# Mutating a minibinder against an elongation factor G-binding zinc-finger protein

The target is an elongation factor G-binding protein C-terminal treble-clef zinc-finger domain-containing protein from Actinomycetes, possibly a single domain of it: MQPLDPRQVRASIVNSSRSRIATMTLPAPWPPDRLDERDYLGWIDPKAPLRAYVVLGEEIVAEPVGVELRLADSTGPARTTLCDWCRTDDGTSTARLVVARRAGPRGRAGDTVGQYVCGDLACWTRVRRPLKAHEKSVTGAPDLRVDDLRRRVLEFVDRVRAG

The starting design is a 76-residue minibinder: SLVDPFLIFIRRVLREDEAKYRKILRMYKEVAKNLKYLDEFIKELEKMAEKYVKSPEDRKEFDRYFERFKKEMYSR

The predicted pose of the binder on its target:
């Protein structure tokens, strides 16, 4: 993805308070490695292990937009849950429940959006893996895994920012 | 916004021509600031589609996004 500076990243967050955004710990080193391979920024706050962020850039949106996430604790038996973003079913993904407070008045009233997503927030690594023979289209249909990832992440962010 | 899903589609059809994608994104940002550039941008999207939108499925998807985009932008 195209570089964003730390100020752009902080300004992009739509569903959090100014004080929380000011204390957000960015990934280190900055910029993140392999930035040109990423569809979006995704990281867990190093100082707050149940707090995460996703920031969309020009690969997905005309103007940068980001969301704060709460990661749910896993307290039950292991369940096979497909990541709602990448839909990867090859055993490399461990989906977690993530919850985003809605932006605006609905979020102040406690309204949220939840999905199961890869716990590392690194779905771009999974949608670019070489397809196995049984995964390839015999009719020549295009590989849309990257596009589908970008649309599903955008749909989630749009649900959050719609208030 | 309606433009963001359209830009995802445009980036896919232009994946082998990043310079063209960056031109289209830059032109959209100018239209967002000043609608006097809208007609020029619409023509540029039509030229892009003639050259880069090849399959019937992609043409149908382009036409759907493009008509929604025009309706939204010309209503302002």
């Amino acid at each position: 993805m195209q570089p964003l500076d730390p100020r752009q990243v902080r300004a992009s967050i739509v569903n959090s308070s100014r004080s929380r955004i000011a204390t957000m710990t960015l990934p280190a080193p900055w910029p993140p490695d392999r930035l040109d391979e990423r569809d979006y920024l995704g990281w867990i706050d190093p100082k707050a292990p149940l707090r995460a962020y996703v920031v969309l850039g020009e690969e997905i949106v005309a103007e940068p937009v980001g969301v704060e996430l709460r990661l749910a604790d896993s307290t039950g038996p292991a369940r096979t849950t497909l990541c709602d973003w990448c839909r990867t079913d090859d055993g490399t993904s461990t989906a977690r429940l993530v919850v985003a407070r809605r932006a605006g008045p609905r979020g102040r009233a406690g309204d949220t959006v939840g999905q199961y997503v890869c716990g590392d927030l690194a779905c771009w690594t999974r949608v670019r893996r070489p397809l196995k023979a049984h995964e390839k289209s015999v009719t020549g249909a295009p590989d849309l895994r990257v596009d589908d990832l970008r649309r599903r992440v955008l749909e989630f962010v749009d649900r959050v920012r719609a208030g | 916004s309606l433009v963001d899903p359209f830009l995802i589609f445009i980036r896919r059809v232009l994946r082998e021509d990043e310079a063209k994608y960056r031109k289209i994104l830059r032109m959209y940002k100018e239209v967002a600031k000043n609608l006097k550039y809208l007609d020029e941008f619409i023509k540029e999207l039509e030229k892009m589609a003639e050259k880069y939108v090849k399959s019937p499925e992609d043409r149908k998807e382009f036409d759907r996004y493009f008509e929604r985009f025009k309706k939204e932008m010309y209503s302002r």

The target site has a helical part, where hydrophobic L154 lies among charged D147, R150, R151, E155, D158 and R161. Target loops add Q2, P142, L144 and a stretch from acidic E58 and E59 to nonpolar I60, V61 and A62. Binder helix 1 touches both parts, while helix 2 meets the loops.

All structures and binding changes here are computed from modelled interfaces, not measured.

## Variant 1: Y21F

Y21F appears to impair predicted binding severely, relative to the starting design. In helix 2, binder Y21 hydrogen-bonds to the backbone of target E58. Phenylalanine keeps the ring but lacks the hydroxyl, and the binder can no longer be placed reliably. The hydroxyl probably matters in this version of the interface.

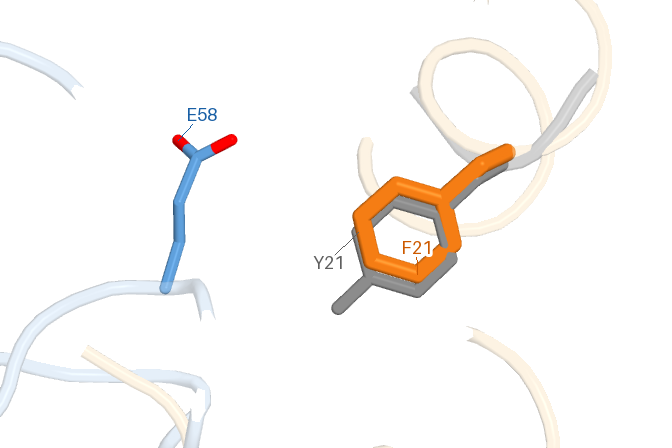
Y21F near target E58, overlaid on the earlier pose, with the old side chain gray, the new one orange and target residues blue. These views use one predicted model apiece and draw its polar contacts as dashes; the description keeps to bonds found in a majority of the models.

## Variant 2: I8L/Y21F

Under I8L/Y21F, predicted affinity drops sharply. Binder I8, in helix 1, nestles against target I60, R150, R151 and L154, but the variant has no dependable pose in which to examine leucine. Y21F alone already causes a large loss, so this says little about I8L.

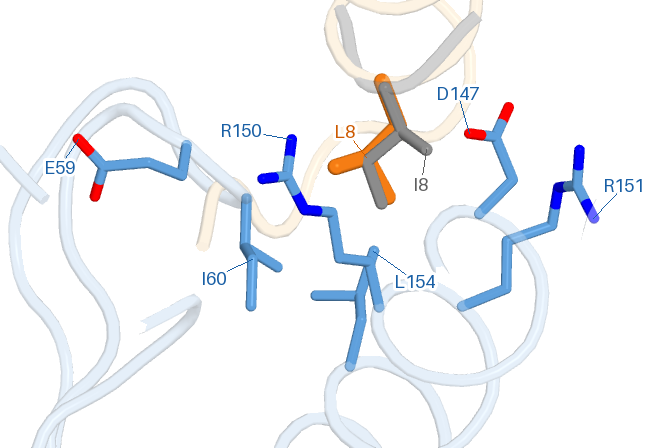
I8L overlaid on the earlier pose, among target I60, R150, R151 and L154.

## Variant 3: Y65N

Y65N is expected to make the binder far less potent at binding than the running best. Binder Y65, in helix 4, only grazes target R151, so its contacts do not explain why the docking becomes uncertain. The aromatic ring may support the binder's own fold.

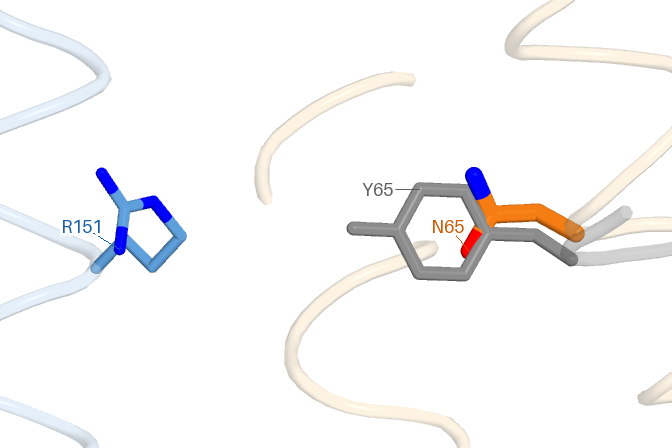
Y65N near target R151.

## Variant 4: R11I/K29L

R11I/K29L seems to hurt predicted binding badly. Binder R11, in helix 1, rests on target E59 near the like charge of target R150, while binder K29, in helix 2, brushes target A62 and E63. No clear bound arrangement emerges. Hydrophobic replacements may suit these charged surroundings poorly, though neither is tested alone.

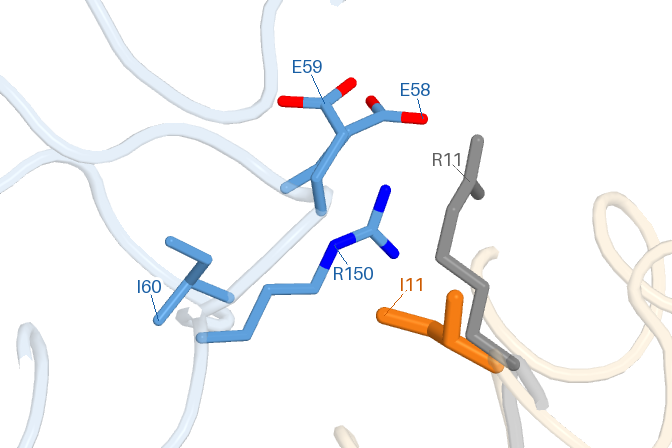
R11I overlaid on the earlier pose, near target E58, E59, I60 and R150.

## Variant 5: I8L/S55D

With I8L/S55D, predicted affinity improves over the running best, which until now is the starting design. Binder L8 lies against target R150 and R151, without isoleucine's contacts to I60 and L154. Binder loop position 55 has no lasting target contact as either residue.

Salt bridges from binder R12 to target D147 and from binder E61 to target R151 disappear, as does the hydrogen bond from binder Y21, so the contacts do not explain the gain. Leucine's greater helix propensity could help, as could an indirect effect of D55. Both mutations are carried forward.

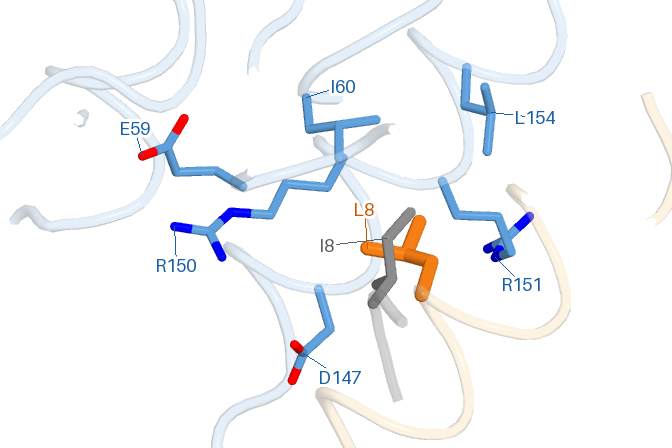
I8L among target I60, R150, R151 and L154.

## Variant 6: P5A/L8G

P5A/L8G appears to weaken modelled binding greatly. In helix 1, binder P5 covers target L154 and binder L8 meets target R150 and R151. The smaller replacements yield no trustworthy pose. Glycine removes the side chain and tends to loosen helices, a plausible cause, although P5A may contribute.

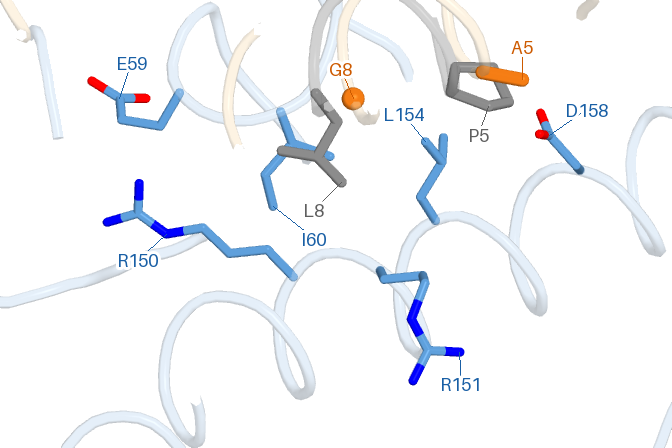
P5A and L8G facing target I60, R150, R151 and L154.

## Variant 7: R11I/R15A

Under R11I/R15A, computed affinity falls steeply. Binder R11 leans on target E59, and binder R15, in a loop, lightly touches target P142. Their replacements cannot be located with confidence. R11I is shared with variant 4, which suggests, without proving it, that isoleucine fits this polar spot poorly.

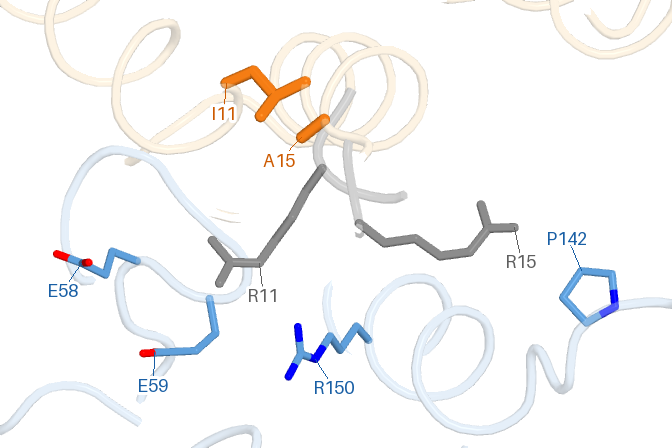
R11I and R15A overlaid on the earlier pose, near target E58, E59, P142 and R150.

## Variant 8: D4I/R15Y

D4I/R15Y is predicted to leave the binder much less potent at binding. Binder D4, in helix 1, contacts target V61 and L154, hydrogen-bonds to the A62 backbone and forms a salt bridge with R161, although acidic target D158 is close. Isoleucine cannot supply those polar bonds, which may be why the pose becomes unreliable. The share due to R15Y, near target P142, is unknown.

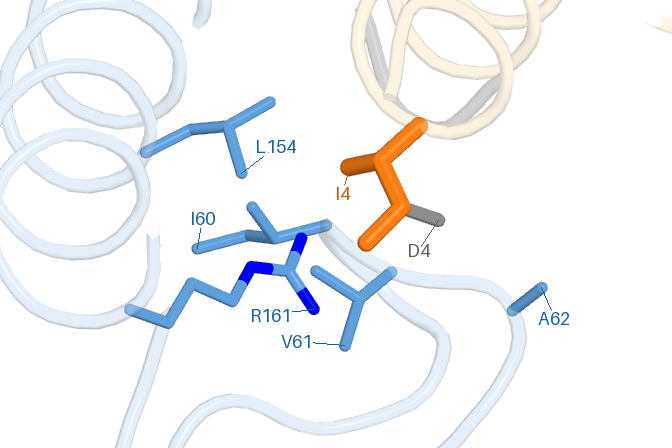
D4I overlaid on the earlier pose, near target V61, A62, L154 and R161.

## Variant 9: P5H

P5H seems to help predicted binding. Binder H5 keeps proline's contact with target L154 and adds a hydrogen bond to target D158, a likely source of the gain, since the histidine ring can both pack and donate a hydrogen bond.

Elsewhere, the backbone of binder S1 now bonds to target D158, and binder K29 forms a salt bridge with target E58. Binder D4 loses both its bridge to target R161 and its unfavorable closeness to D158. P5H joins the running best.

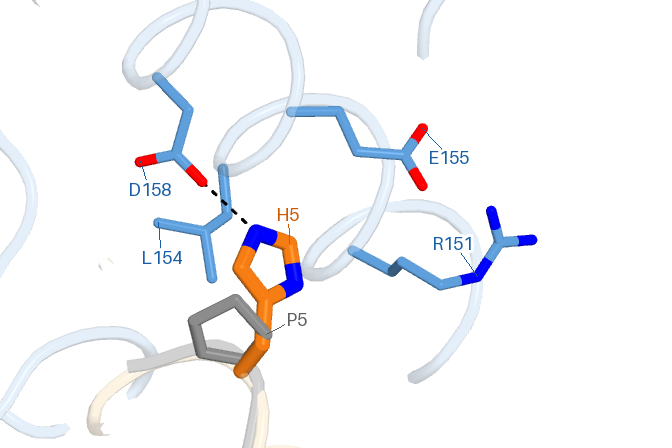
P5H beside target R151, L154, E155 and D158.

## Variant 10: H5L/V13E

With H5L/V13E, predicted affinity is diminished versus the running best. Binder L5 still covers target L154 but cannot hydrogen-bond to D158. Binder position 13, in helix 1, has no persistent target contact before or after. The missing bond is the simplest explanation, though V13E could act indirectly.

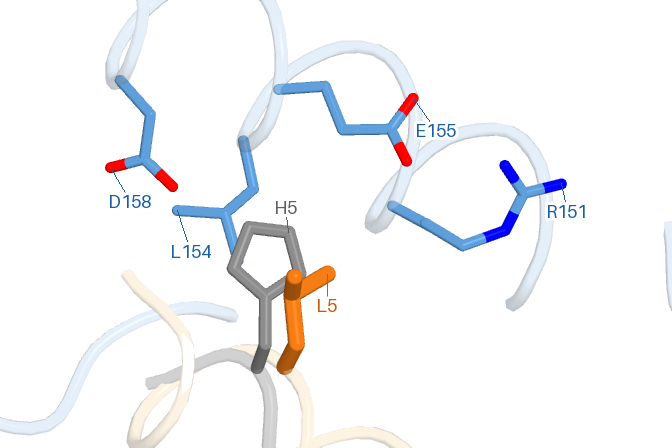
H5L beside target R151, L154, E155 and D158.

## Variant 11: L7V/L8Q

L7V/L8Q appears to impair computed binding heavily. In the running best, binder L8 reaches target I60 and L154 as well as R150 and R151, whereas neighboring binder L7 only skims target A62. The variant has no convincing placement. Polar glutamine probably suits the nonpolar side chains and arginine stems poorly, but L7V is not ruled out.

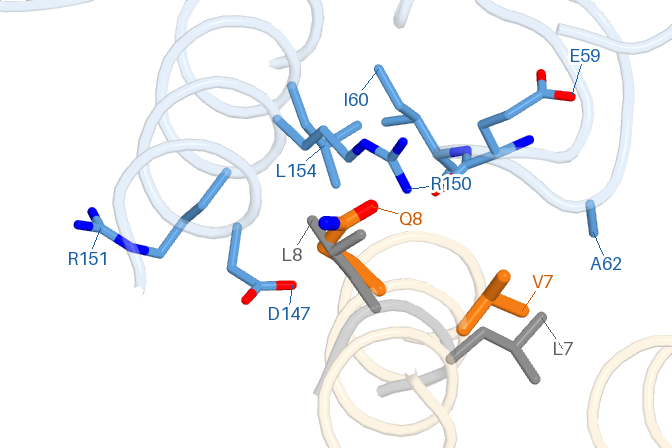
L7V and L8Q near target I60, A62, R150, R151 and L154.

## Variant 12: R11D/K29N

Under R11D/K29N, predicted affinity goes far down. Replacing binder R11 removes a positive charge near target R150, but aspartate could be repelled by target E58 and E59. K29N also removes the charge behind the salt bridge to target E58. The pose is uncertain, and either mutation could be responsible.

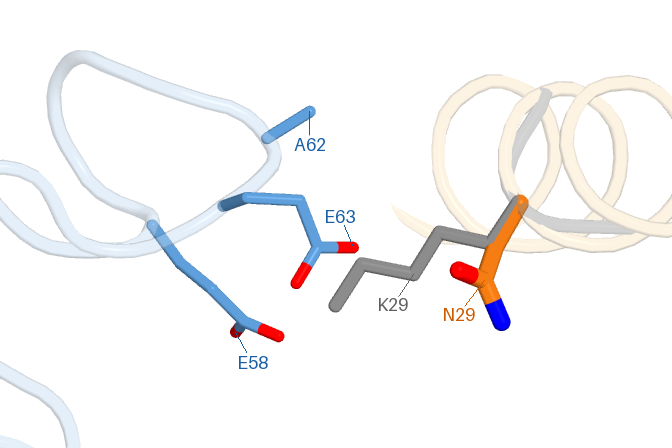
K29N overlaid on the earlier pose, near target E58, A62 and E63.

## Variant 13: R12Y/K29L

R12Y/K29L is expected to make binding far weaker. Binder R12, in helix 1, lies along target L144 and D147, and binder K29 pairs with target E58. Each mutation removes a positive charge beside an acidic target residue, which may explain why no credible complex results.

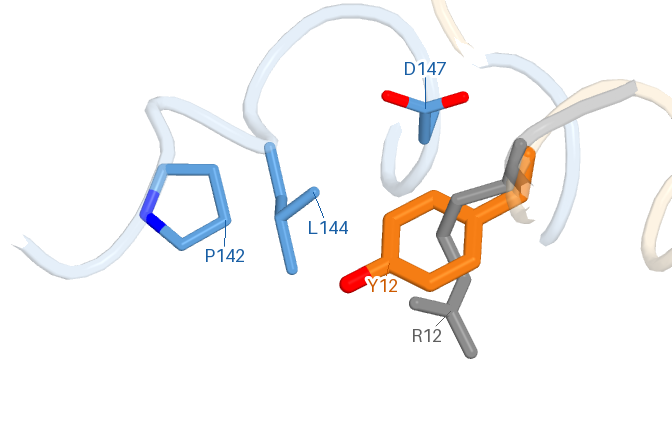
R12Y overlaid on the earlier pose, near target P142, L144 and D147.

## Variant 14: S1H/R11Q

S1H/R11Q seems to benefit modelled binding. At the binder's N-terminus, H1 retains the backbone hydrogen bond to target D158 and adds packing against R161. Binder Q11 replaces the like-charge encounter with target R150 by hydrogen bonds to R150 and the backbone of target E59. A neutral amide, able to donate and accept, seems well matched to these partners.

Binder D4 also regains its salt bridge with target R161. Both mutations are carried forward, with their separate contributions unresolved.

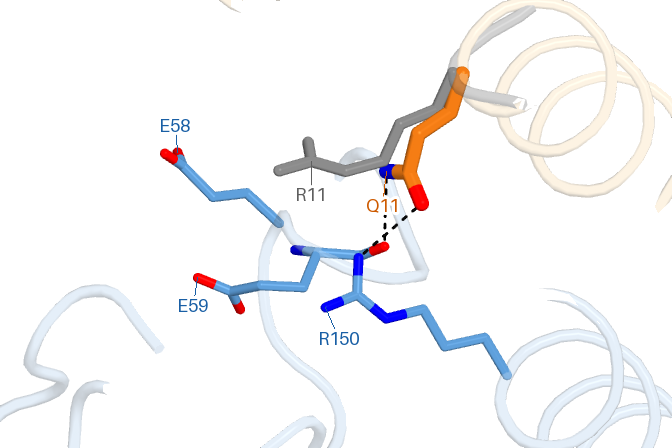
R11Q near target E58, E59 and R150.

## Variant 15: Q11R/R12M

With Q11R/R12M, computed affinity is lower than in the running best. Restoring binder R11 trades glutamine's hydrogen bonds for a like charge near target R150. Binder M12 keeps arginine's packing against target L144 and D147. This points to position 11, although losing the charge at position 12 may also matter.

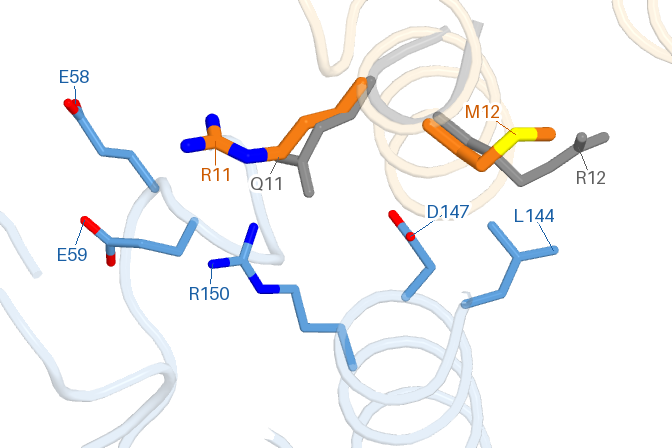
Q11R and R12M near target E59, L144, D147 and R150.

## Variant 16: D4S

D4S appears to damage predicted binding severely. Binder D4 touches target V61 and L154 and bonds to the A62 backbone and R161, while serine gives no reliable pose. This single mutation shows that the position matters. Serine probably lacks the reach as well as the charge, since variant 9 improves even without the R161 bridge.

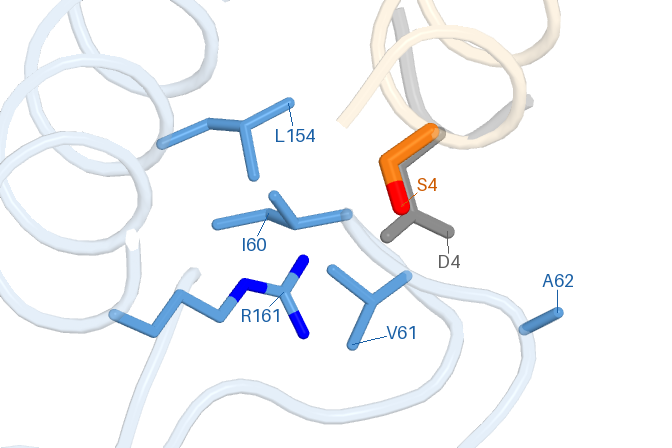
D4S among target V61, A62, L154 and R161.

## Variant 17: R22D

Under R22D, expected affinity plunges. Binder R22, in helix 2, has only a glancing contact with target Q2, too little to explain the loss of a clear pose. It pairs with target E58 in the starting design, so aspartate here may be repelled by that acidic loop.

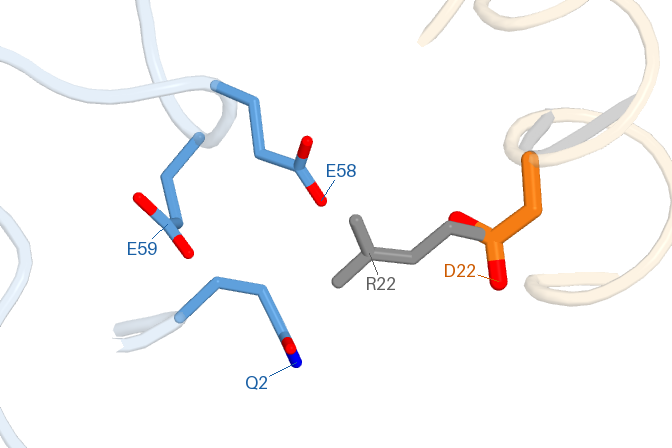
R22D overlaid on the earlier pose, near target Q2, E58 and E59.

## Final design: S1H/P5H/I8L/R11Q/S55D

Variant 14 is the overall best. It is predicted to bind far better than the starting design, and its interface is modelled with confidence.

Final sequence: HLVDHFLLFIQRVLREDEAKYRKILRMYKEVAKNLKYLDEFIKELEKMAEKYVKDPEDRKEFDRYFERFKKEMYSR

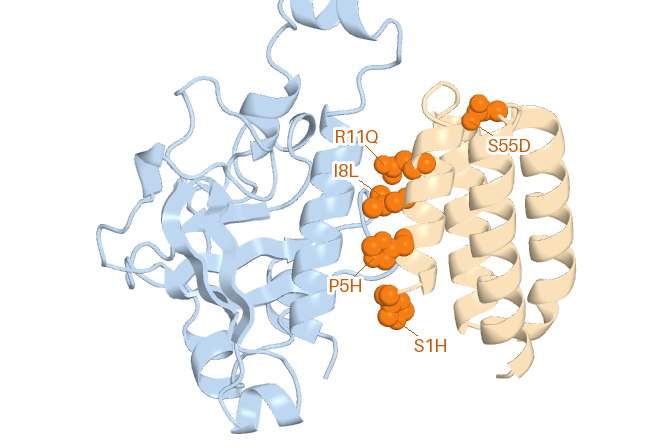
The final complex, with the target pale blue, the binder pale orange and side chains that differ from the start as orange spheres.

## What this target wants from a binder

The predictions favor an interface carried by binder helix 1, with a hydrophobic center and polar bonds on either side. Leucine at position 8 fits against target I60, R150, R151 and L154. Aspartate at position 4 links the target's A62 backbone and R161, and histidine at position 5 covers target L154 while bonding to D158. These last two choices are supported by single mutations.

Paired mutations suggest neutral glutamine at binder position 11, between target E59 and R150, and possibly histidine at position 1, against target R161. Around the edge, binder R12 meets target L144 and D147, and binder R15 meets target P142. In helix 2, binder L25 and Y28 rest on target E58 and A62 respectively, and binder K29 supplies a positive partner for target E58.

The predictions disfavor serine at binder position 4, aspartate at 22, phenylalanine at 21 and asparagine at 65, so even residues with little target contact can be costly to change. Less certainly, they also disfavor glycine or glutamine at position 8, isoleucine or a charged side chain at 11, and removing the positive charge at 12 or 29.